Designing a minibinder against GreA

The target is transcription elongation factor GreA from a Chitinophagaceae bacterium.

Target sequence: MQTLKQQLVLLRDDYALLKGYIRSLLGTNSPDQQNLVELEKELMSGSLVVEKKDFPADAVCLNSDVTVEDKKSGKKIRFKLVLPAQANLKLGRISVFAPIGMALIGYRKGNLVKWRMPGGEKELLILNVLHAPA

Starting binder sequence: QLSYFENFAKELKKLGEYGKPRPDFAIFHYRLLKNGNLSPELKKQMEKEFEEFVEFMKMLDSDQ

In silico complex, binder last:
Amino acid sequence: MQTLKQQLVLLRDDYALLKGYIRSLLGTNSPDQQNLVELEKELMSGSLVVEKKDFPADAVCLNSDVTVEDKKSGKKIRFKLVLPAQANLKLGRISVFAPIGMALIGYRKGNLVKWRMPGGEKELLILNVLHAPA
Amino acid sequence: QLSYFENFAKELKKLGEYGKPRPDFAIFHYRLLKNGNLSPELKKQMEKEFEEFVEFMKMLDSDQ
Repeated sequence: MQTLKQQLVLLRDDYALLKGYIRSLLGTNSPDQQNLVELEKELMSGSLVVEKKDFPADAVCLNSDVTVEDKKSGKKIRFKLVLPAQANLKLGRISVFAPIGMALIGYRKGNLVKWRMPGGEKELLILNVLHAPA
Repeated sequence: QLSYFENFAKELKKLGEYGKPRPDFAIFHYRLLKNGNLSPELKKQMEKEFEEFVEFMKMLDSDQ
């Protein structure tokens, strides 16, 4: 079976942040330890890690503004990925460690991100990504 | 509010028992909250993150 998975593109700082967070979860002695180890390997080993100068302008990262479309409902939501201390859904700020942040980081404009949910498979299209000015 | 969160969390738990999906951060997030040895600070953070995730998903589903 040929794997045609989209490759994640991560800023080096984001990669370090994600790795550290997953490692801290592993330290909790959760009954999901093996699943977390496998998830870490899947996420980190499949990522292209680049410096800021090589990071695509349309890739999702910490502090990016992201617009997504739910392909089923057509609903569009814009939000900014932030550190947990800055998170406030009413202001459109979502923690990078929240499930939606962990699902989207490293994907690019035009990517379709899929995951299973109770009501069926959820499909979000990344319509736009904006980075802060240099 | 809490009843929607609880129903959603129950469905995520069932999905985690049936598969190994790549986008399972929501399932792992939920299971860590229920069964993990989290520090009080991390637990508070993850509770808020999960509540906001559930609200975010409601926003996506409200197309009426």

Every structure and binding outcome here is a prediction drawn from a modelled interface, not a measurement.

Trial 1. The binder's K20 has no lasting target contact, and its P23 only grazes target K114, W115 and R116. Would K20→S/P23→K count as affinity-maturing? Prediction: yes, it matures affinity, and this design becomes the parent, the basis for further edits. K23 rests against target K114 and W115 and hydrogen-bonds to both, while S20 brushes target E42. Replacing proline frees a backbone NH for bonding, which may help, though the edits are not tested separately.

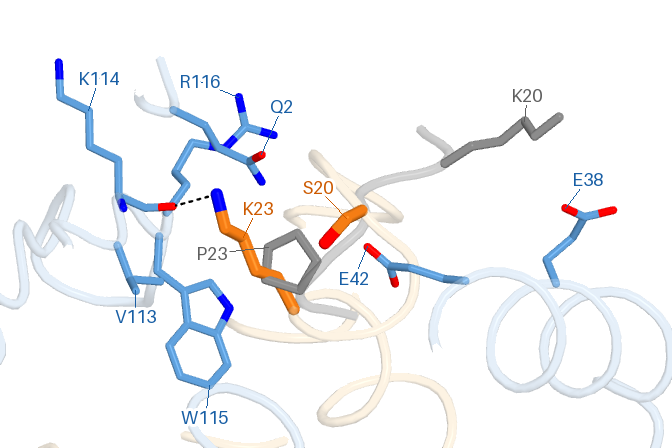
P23→K and K20→S near target E42, K114 and W115, with old side chains gray, new ones orange and target residues blue. In every panel, a dashed line is a polar contact in that particular model; the discussion ignores those that don't recur across predictions.

Trial 2. Binder L32 lies against target L25 and S30, and binder Q45 against target P84. Does L32→E/Q45→K favour or disfavour binding? Prediction: it disfavours binding, so the parent stays. E32 hydrogen-bonds to target S30 but leaves L25 and sits near the like-charged D32, while K45 loses P84. Lost packing and charge repulsion probably outweigh the new bond.

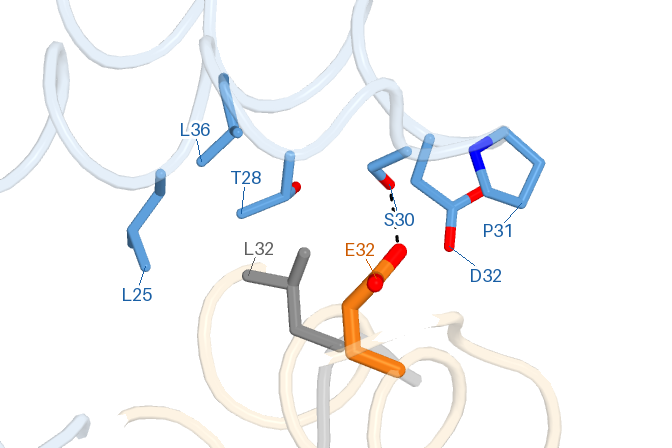
L32→E beside target L25, S30 and D32.

Trial 3. Binder F53 covers target P99, I100, W115 and M117, and binder M57 meets target W115, M117 and K122. Is F53→E/M57→R affinity-enhancing, affinity-reducing or affinity-neutral? Prediction: roughly affinity-neutral, and the parent is retained. E53 gives up target W115 and M117 but hydrogen-bonds to the I100 backbone. R57 still covers W115 and M117 and bonds to the target's R116 backbone. Polar gains may offset the lost aromatic packing.

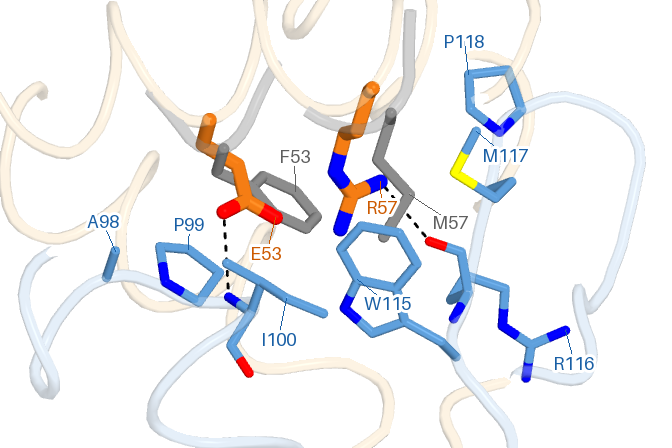
F53→E and M57→R with target I100, W115, R116 and M117.

Trial 4. Binder F50 has no stable target contact, E52 skims the target around L89, and F53 covers the P99–W115 patch. Would F50→Q/E52→D/F53→K mature affinity? Prediction: no, it erodes affinity sharply and is discarded. K53 keeps target P99 and M117 but loses I100 and W115, while Q50 and D52 contribute little contact. Lysine may suit this nonpolar patch poorly, and losing F50 could also unsettle the binder's fold.

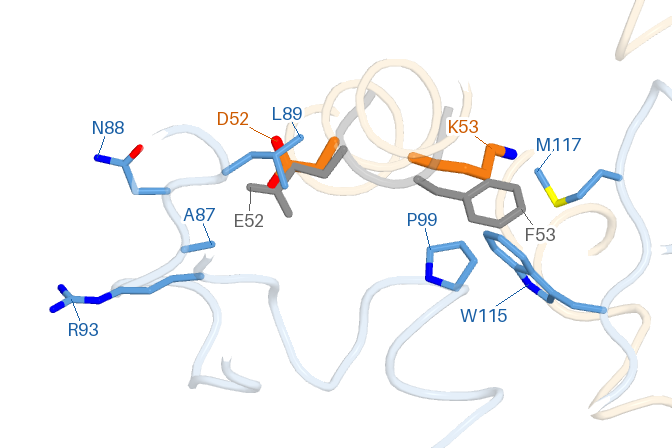
F53→K and E52→D with target L89, P99, W115 and M117.

Trial 5. Binder L32 touches target L25 and S30, and binder F56 nestles among target I77, F79, I94 and I100. How does L32→V/F56→Y bear on binding? Prediction: it disfavours binding, and the parent stands. The shorter V32 hardly reaches the target. Y56 gains target L89 but loses F79 and I100, suggesting that its hydroxyl fits this greasy pocket badly.

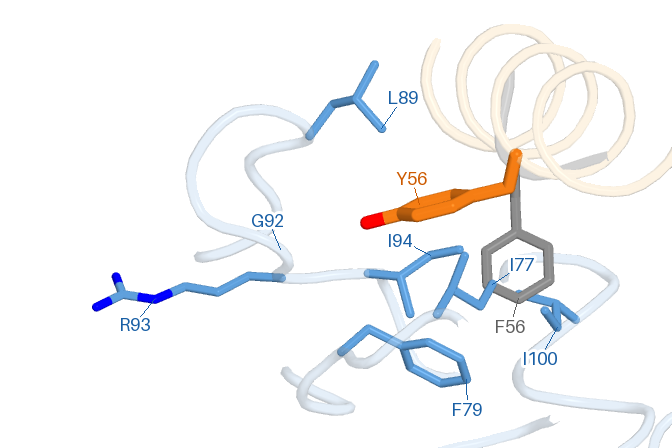
F56→Y among target I77, F79, L89, I94 and I100.

Trial 6. Next to F56 in its pocket, binder L60 leans on target I77 and K122. Which category fits F56→M/L60→A? Prediction: affinity-reducing, so neither edit is kept. M56 trades target I77 for L89, and A60 retains I77 but trades K122 for D70. A flexible chain and a lone methyl probably fill this region less well than the ring and leucine do.

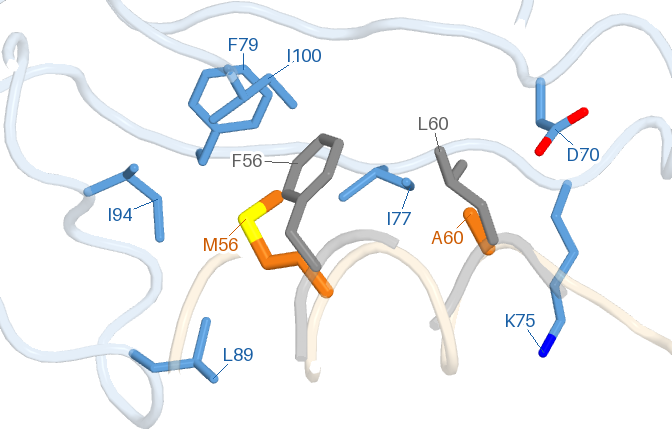
F56→M and L60→A with target D70, I77, F79 and L89.

Trial 7. Binder R22 lies along target L8, L39 and E42 and hydrogen-bonds to the backbone of target M102, A103 and I105. Binder L38 touches target T28. Is R22→I/L38→H an affinity-maturing change? Prediction: no, affinity falls steeply, and the parent holds. H38 still touches target T28, and I22 keeps L39 and E42. Isoleucine's side chain cannot donate arginine's hydrogen bonds, however, and their loss is the likeliest cause.

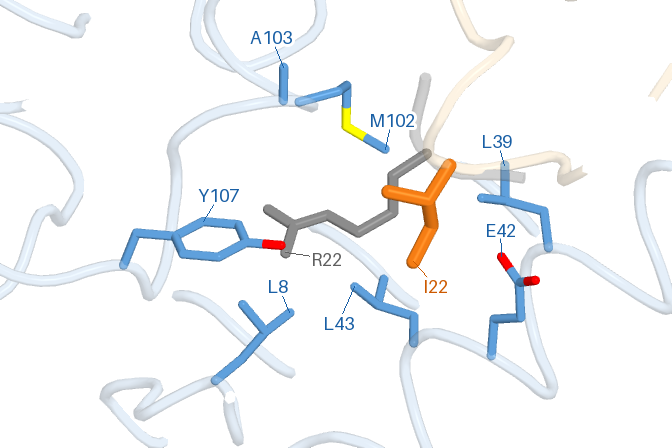
R22→I near target L39, E42, M102 and A103.

Trial 8. Binder F25 rests on target L25, L39 and M102, and binder A26 on target P99. Does F25→W/A26→Y favour binding or disfavour it? Prediction: it does neither appreciably, and is not adopted. W25 adds target P99 and a hydrogen bond to the F97 backbone. Y26 reaches target W115 and M117 and bonds to the R116 backbone. Binder L15, F28 and L32 meanwhile shed contacts, perhaps cancelling these gains.

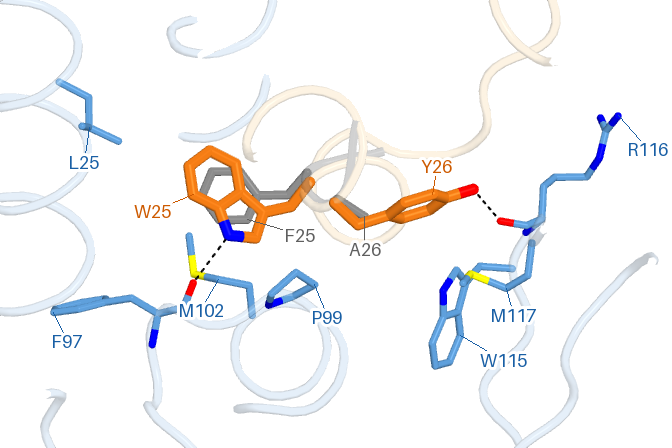
F25→W and A26→Y with target F97, P99, W115 and R116.

Trial 9. Binder F8 sits on target M117 and P118, and binder F25 on target L25, L39 and M102. How would you categorise F8→M/F25→D? Prediction: affinity-reducing, leaving the parent in place. M8 preserves its partners, but D25 loses both target leucines, touching only P99 and M102. A short, charged side chain on this hydrophobic surface is the probable cost.

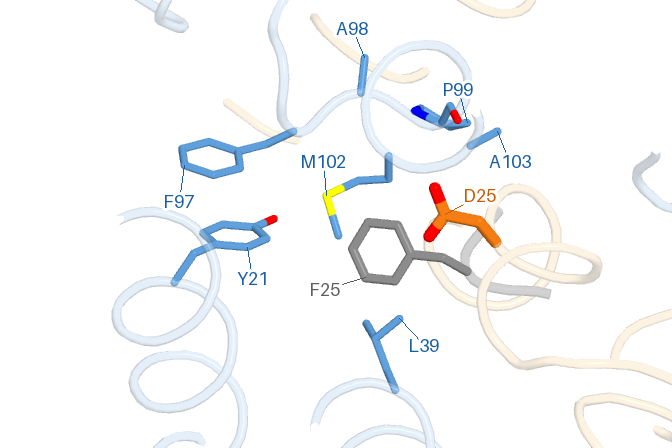
F25→D near target L39, P99 and M102.

Trial 10. Binder E52 only skirts target L89, I94, S95 and their neighbours, while binder M59 touches target I77. Would E52→Q/M59→K mature affinity? Prediction: yes, affinity improves, giving a new parent. Q52 settles against target I94 and hydrogen-bonds to the S95 backbone, and K59 keeps I77. A neutral amide may be easier to bury here than a carboxylate, though the pair shares the credit.

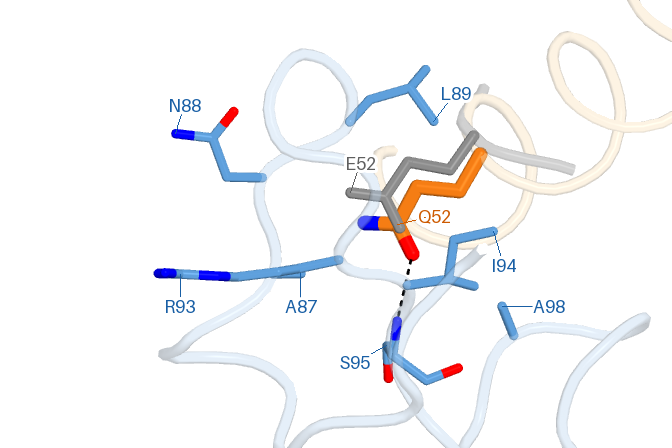
E52→Q with target L89, I94 and S95.

Trial 11. Binder E11 touches target P118, M57 touches target W115 and M117, and K59 touches target I77. What does E11→Y/M57→L/K59→Y do for binding? Prediction: it strongly disfavours binding and is dropped. Y11 gains target M117 and Y59 gains target K75, but L57 loses W115, and binder L15 slips off target M117 and P118. Disturbed packing there may contribute, although the contacts do not clearly explain so large a fall.

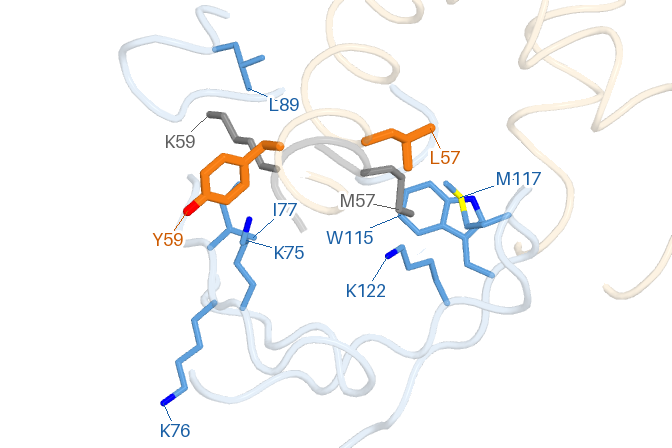
K59→Y and M57→L with target K75, I77, W115 and M117.

Trial 12. In this parent, binder F8 touches target P118, while binder M57 spans target W115 and M117. Is F8→V/M57→W enhancing, reducing or neutral for affinity? Prediction: affinity-reducing, so the parent continues. V8 still meets target P118. W57 shifts from W115 toward P118 and hydrogen-bonds to its backbone. That bond may not repay the loss of W115 and the smaller side chain at binder position 8.

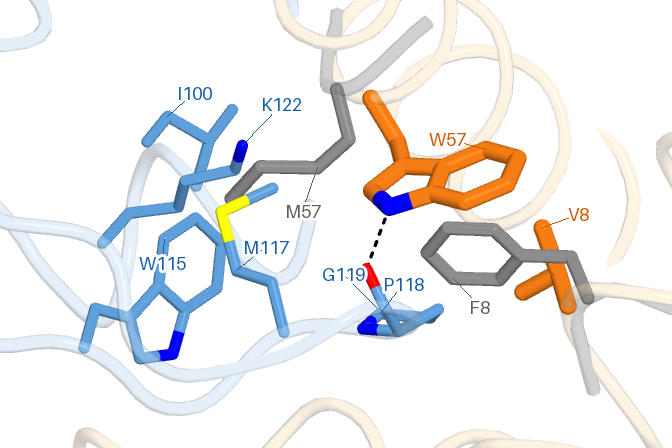
M57→W and F8→V with target W115, M117 and P118.

Trial 13. Binder F28 lies on target D32 and N35. Binder L60 contacts target D70, K75, I77 and K122, and its backbone bonds to target S73. Would F28→V/L60→E be considered affinity-maturing? Prediction: no, it erodes affinity severely and is set aside. V28 keeps its partners and adds target L36. E60 loses target S73, K75 and K122 and brings its negative charge up against D70, making it the likelier culprit.

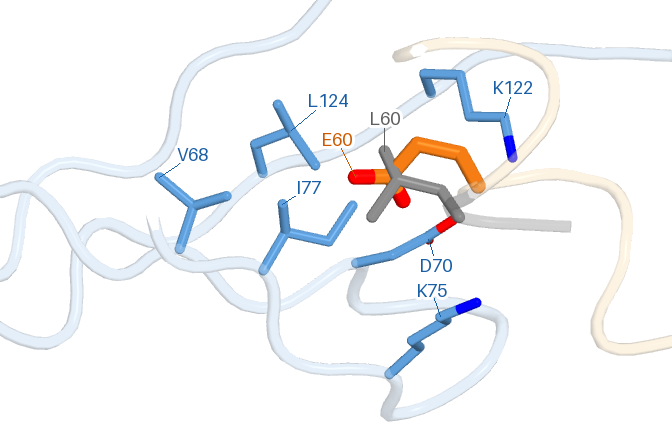
L60→E with target D70, K75, I77 and K122.

Trial 14. Binder P21 sits against target E38, L39 and E42, and binder F53 against target P99, I100, W115 and M117. Is binding favoured or disfavoured by P21→Q/F53→Q? Prediction: it is heavily disfavoured, and the parent remains. Q21 all but leaves the target. Q53 loses target M117 yet bonds to the I100 backbone, as E53 does in the neutral trial 3. That bond evidently cannot guarantee compensation, and the accompanying edit may matter greatly.

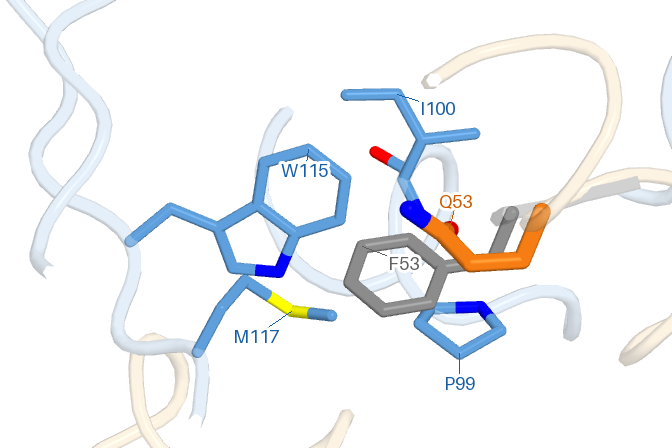
F53→Q with target P99, I100, W115 and M117.

Trial 15. Binder Y18 leans on target R116, while binder K23 rests on target W115 and bonds to the K114 backbone. Where does Y18→E/K23→D fall among the affinity categories? Prediction: affinity-reducing, and it is not carried forward. Both acids make only glancing contact, despite the target's basic K114 and R116 nearby. Reach and hydrogen bonding seem to count for more here than opposite charge.

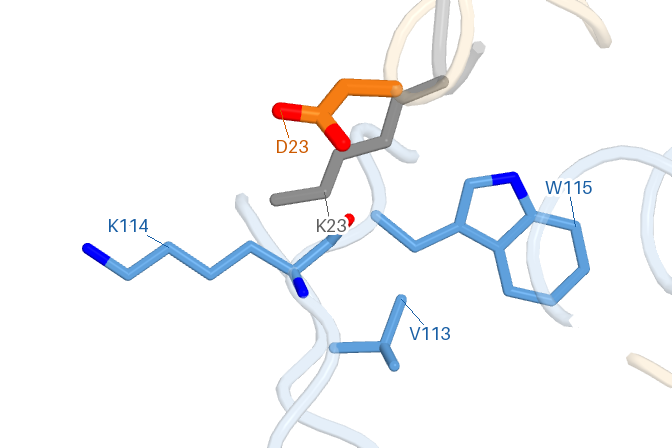
K23→D beside target V113, K114 and W115.

Trial 16. Binder R31 and D63 form salt bridges with target D32 and K75 respectively, and binder Q52 bonds to the target's S95 backbone. Does R31→K/Q52→I/D63→M mature affinity? Prediction: no, it erodes affinity, so the parent is unchanged. Both bridges vanish, and I52 swaps the hydrogen bond for packing on target A87 and L89. The added nonpolar contact apparently fails to replace these polar links.

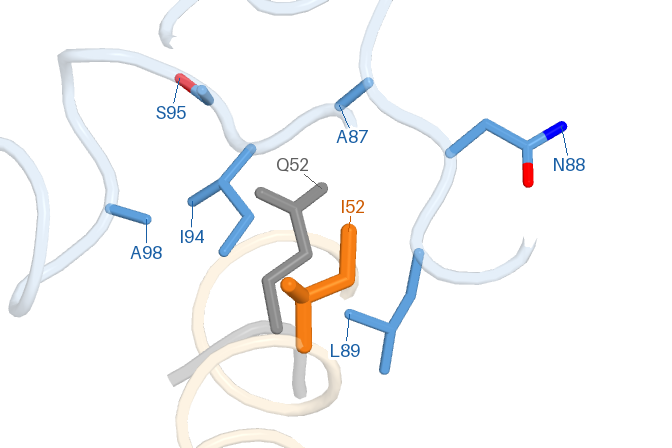
Q52→I with target A87, L89, I94 and S95.

Trial 17. Binder L15 lies across target R116, M117 and P118, Y18 touches target R116, and D24 has no persistent target contact. Does L15→M/Y18→T/D24→S favour or disfavour binding? Prediction: it favours binding, and this design becomes the parent. M15 and T18 keep the same partners, and S24 stays clear of the target. Nearby, binder E17 and S20 gain hydrogen bonds to target N35 and E42, while binder L60 loses contacts. The loop may sit better, but the edited residues' own contacts do not explain the gain.

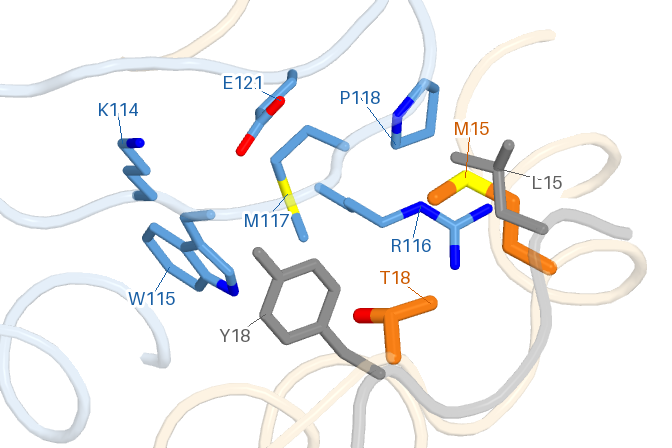
L15→M and Y18→T with target R116, M117 and P118.

The best design carries L15→M/Y18→T/K20→S/P23→K/D24→S/E52→Q/M59→K. It is predicted to bind far better than the start, with a confidently modelled interface.

Final binder sequence: QLSYFENFAKELKKMGETGSPRKSFAIFHYRLLKNGNLSPELKKQMEKEFEQFVEFMKKLDSDQ

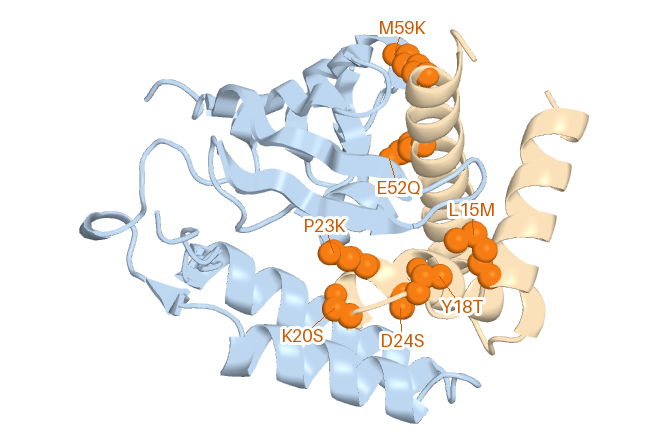
The whole final complex, with the target pale blue, the binder pale orange and side chains that differ from the start as orange spheres.

What, then, does this target want? Edits always come in groups, so each preference is an inference. The predictions favour a hydrophobic centre on the binder: an aromatic at 25 for target L25, L39 and M102, phenylalanine at 56 for target I77, F79 and I100, and leucines at 32 and 60. F53 with M57 suits target W115 and M117, although E53 with R57 does about as well.

Around that centre, the predictions favour side chains that hydrogen-bond to the target's backbone: binder R22 to M102, A103 and I105, K23 to K114, and Q52 to S95. Binder P21's packing and R31's salt bridge to target D32 also look worth keeping. The predictions weigh against acids at binder positions 23, 25, 32 and 60, against shortening 32 or 60, and against adding bulk at the expense of existing packing.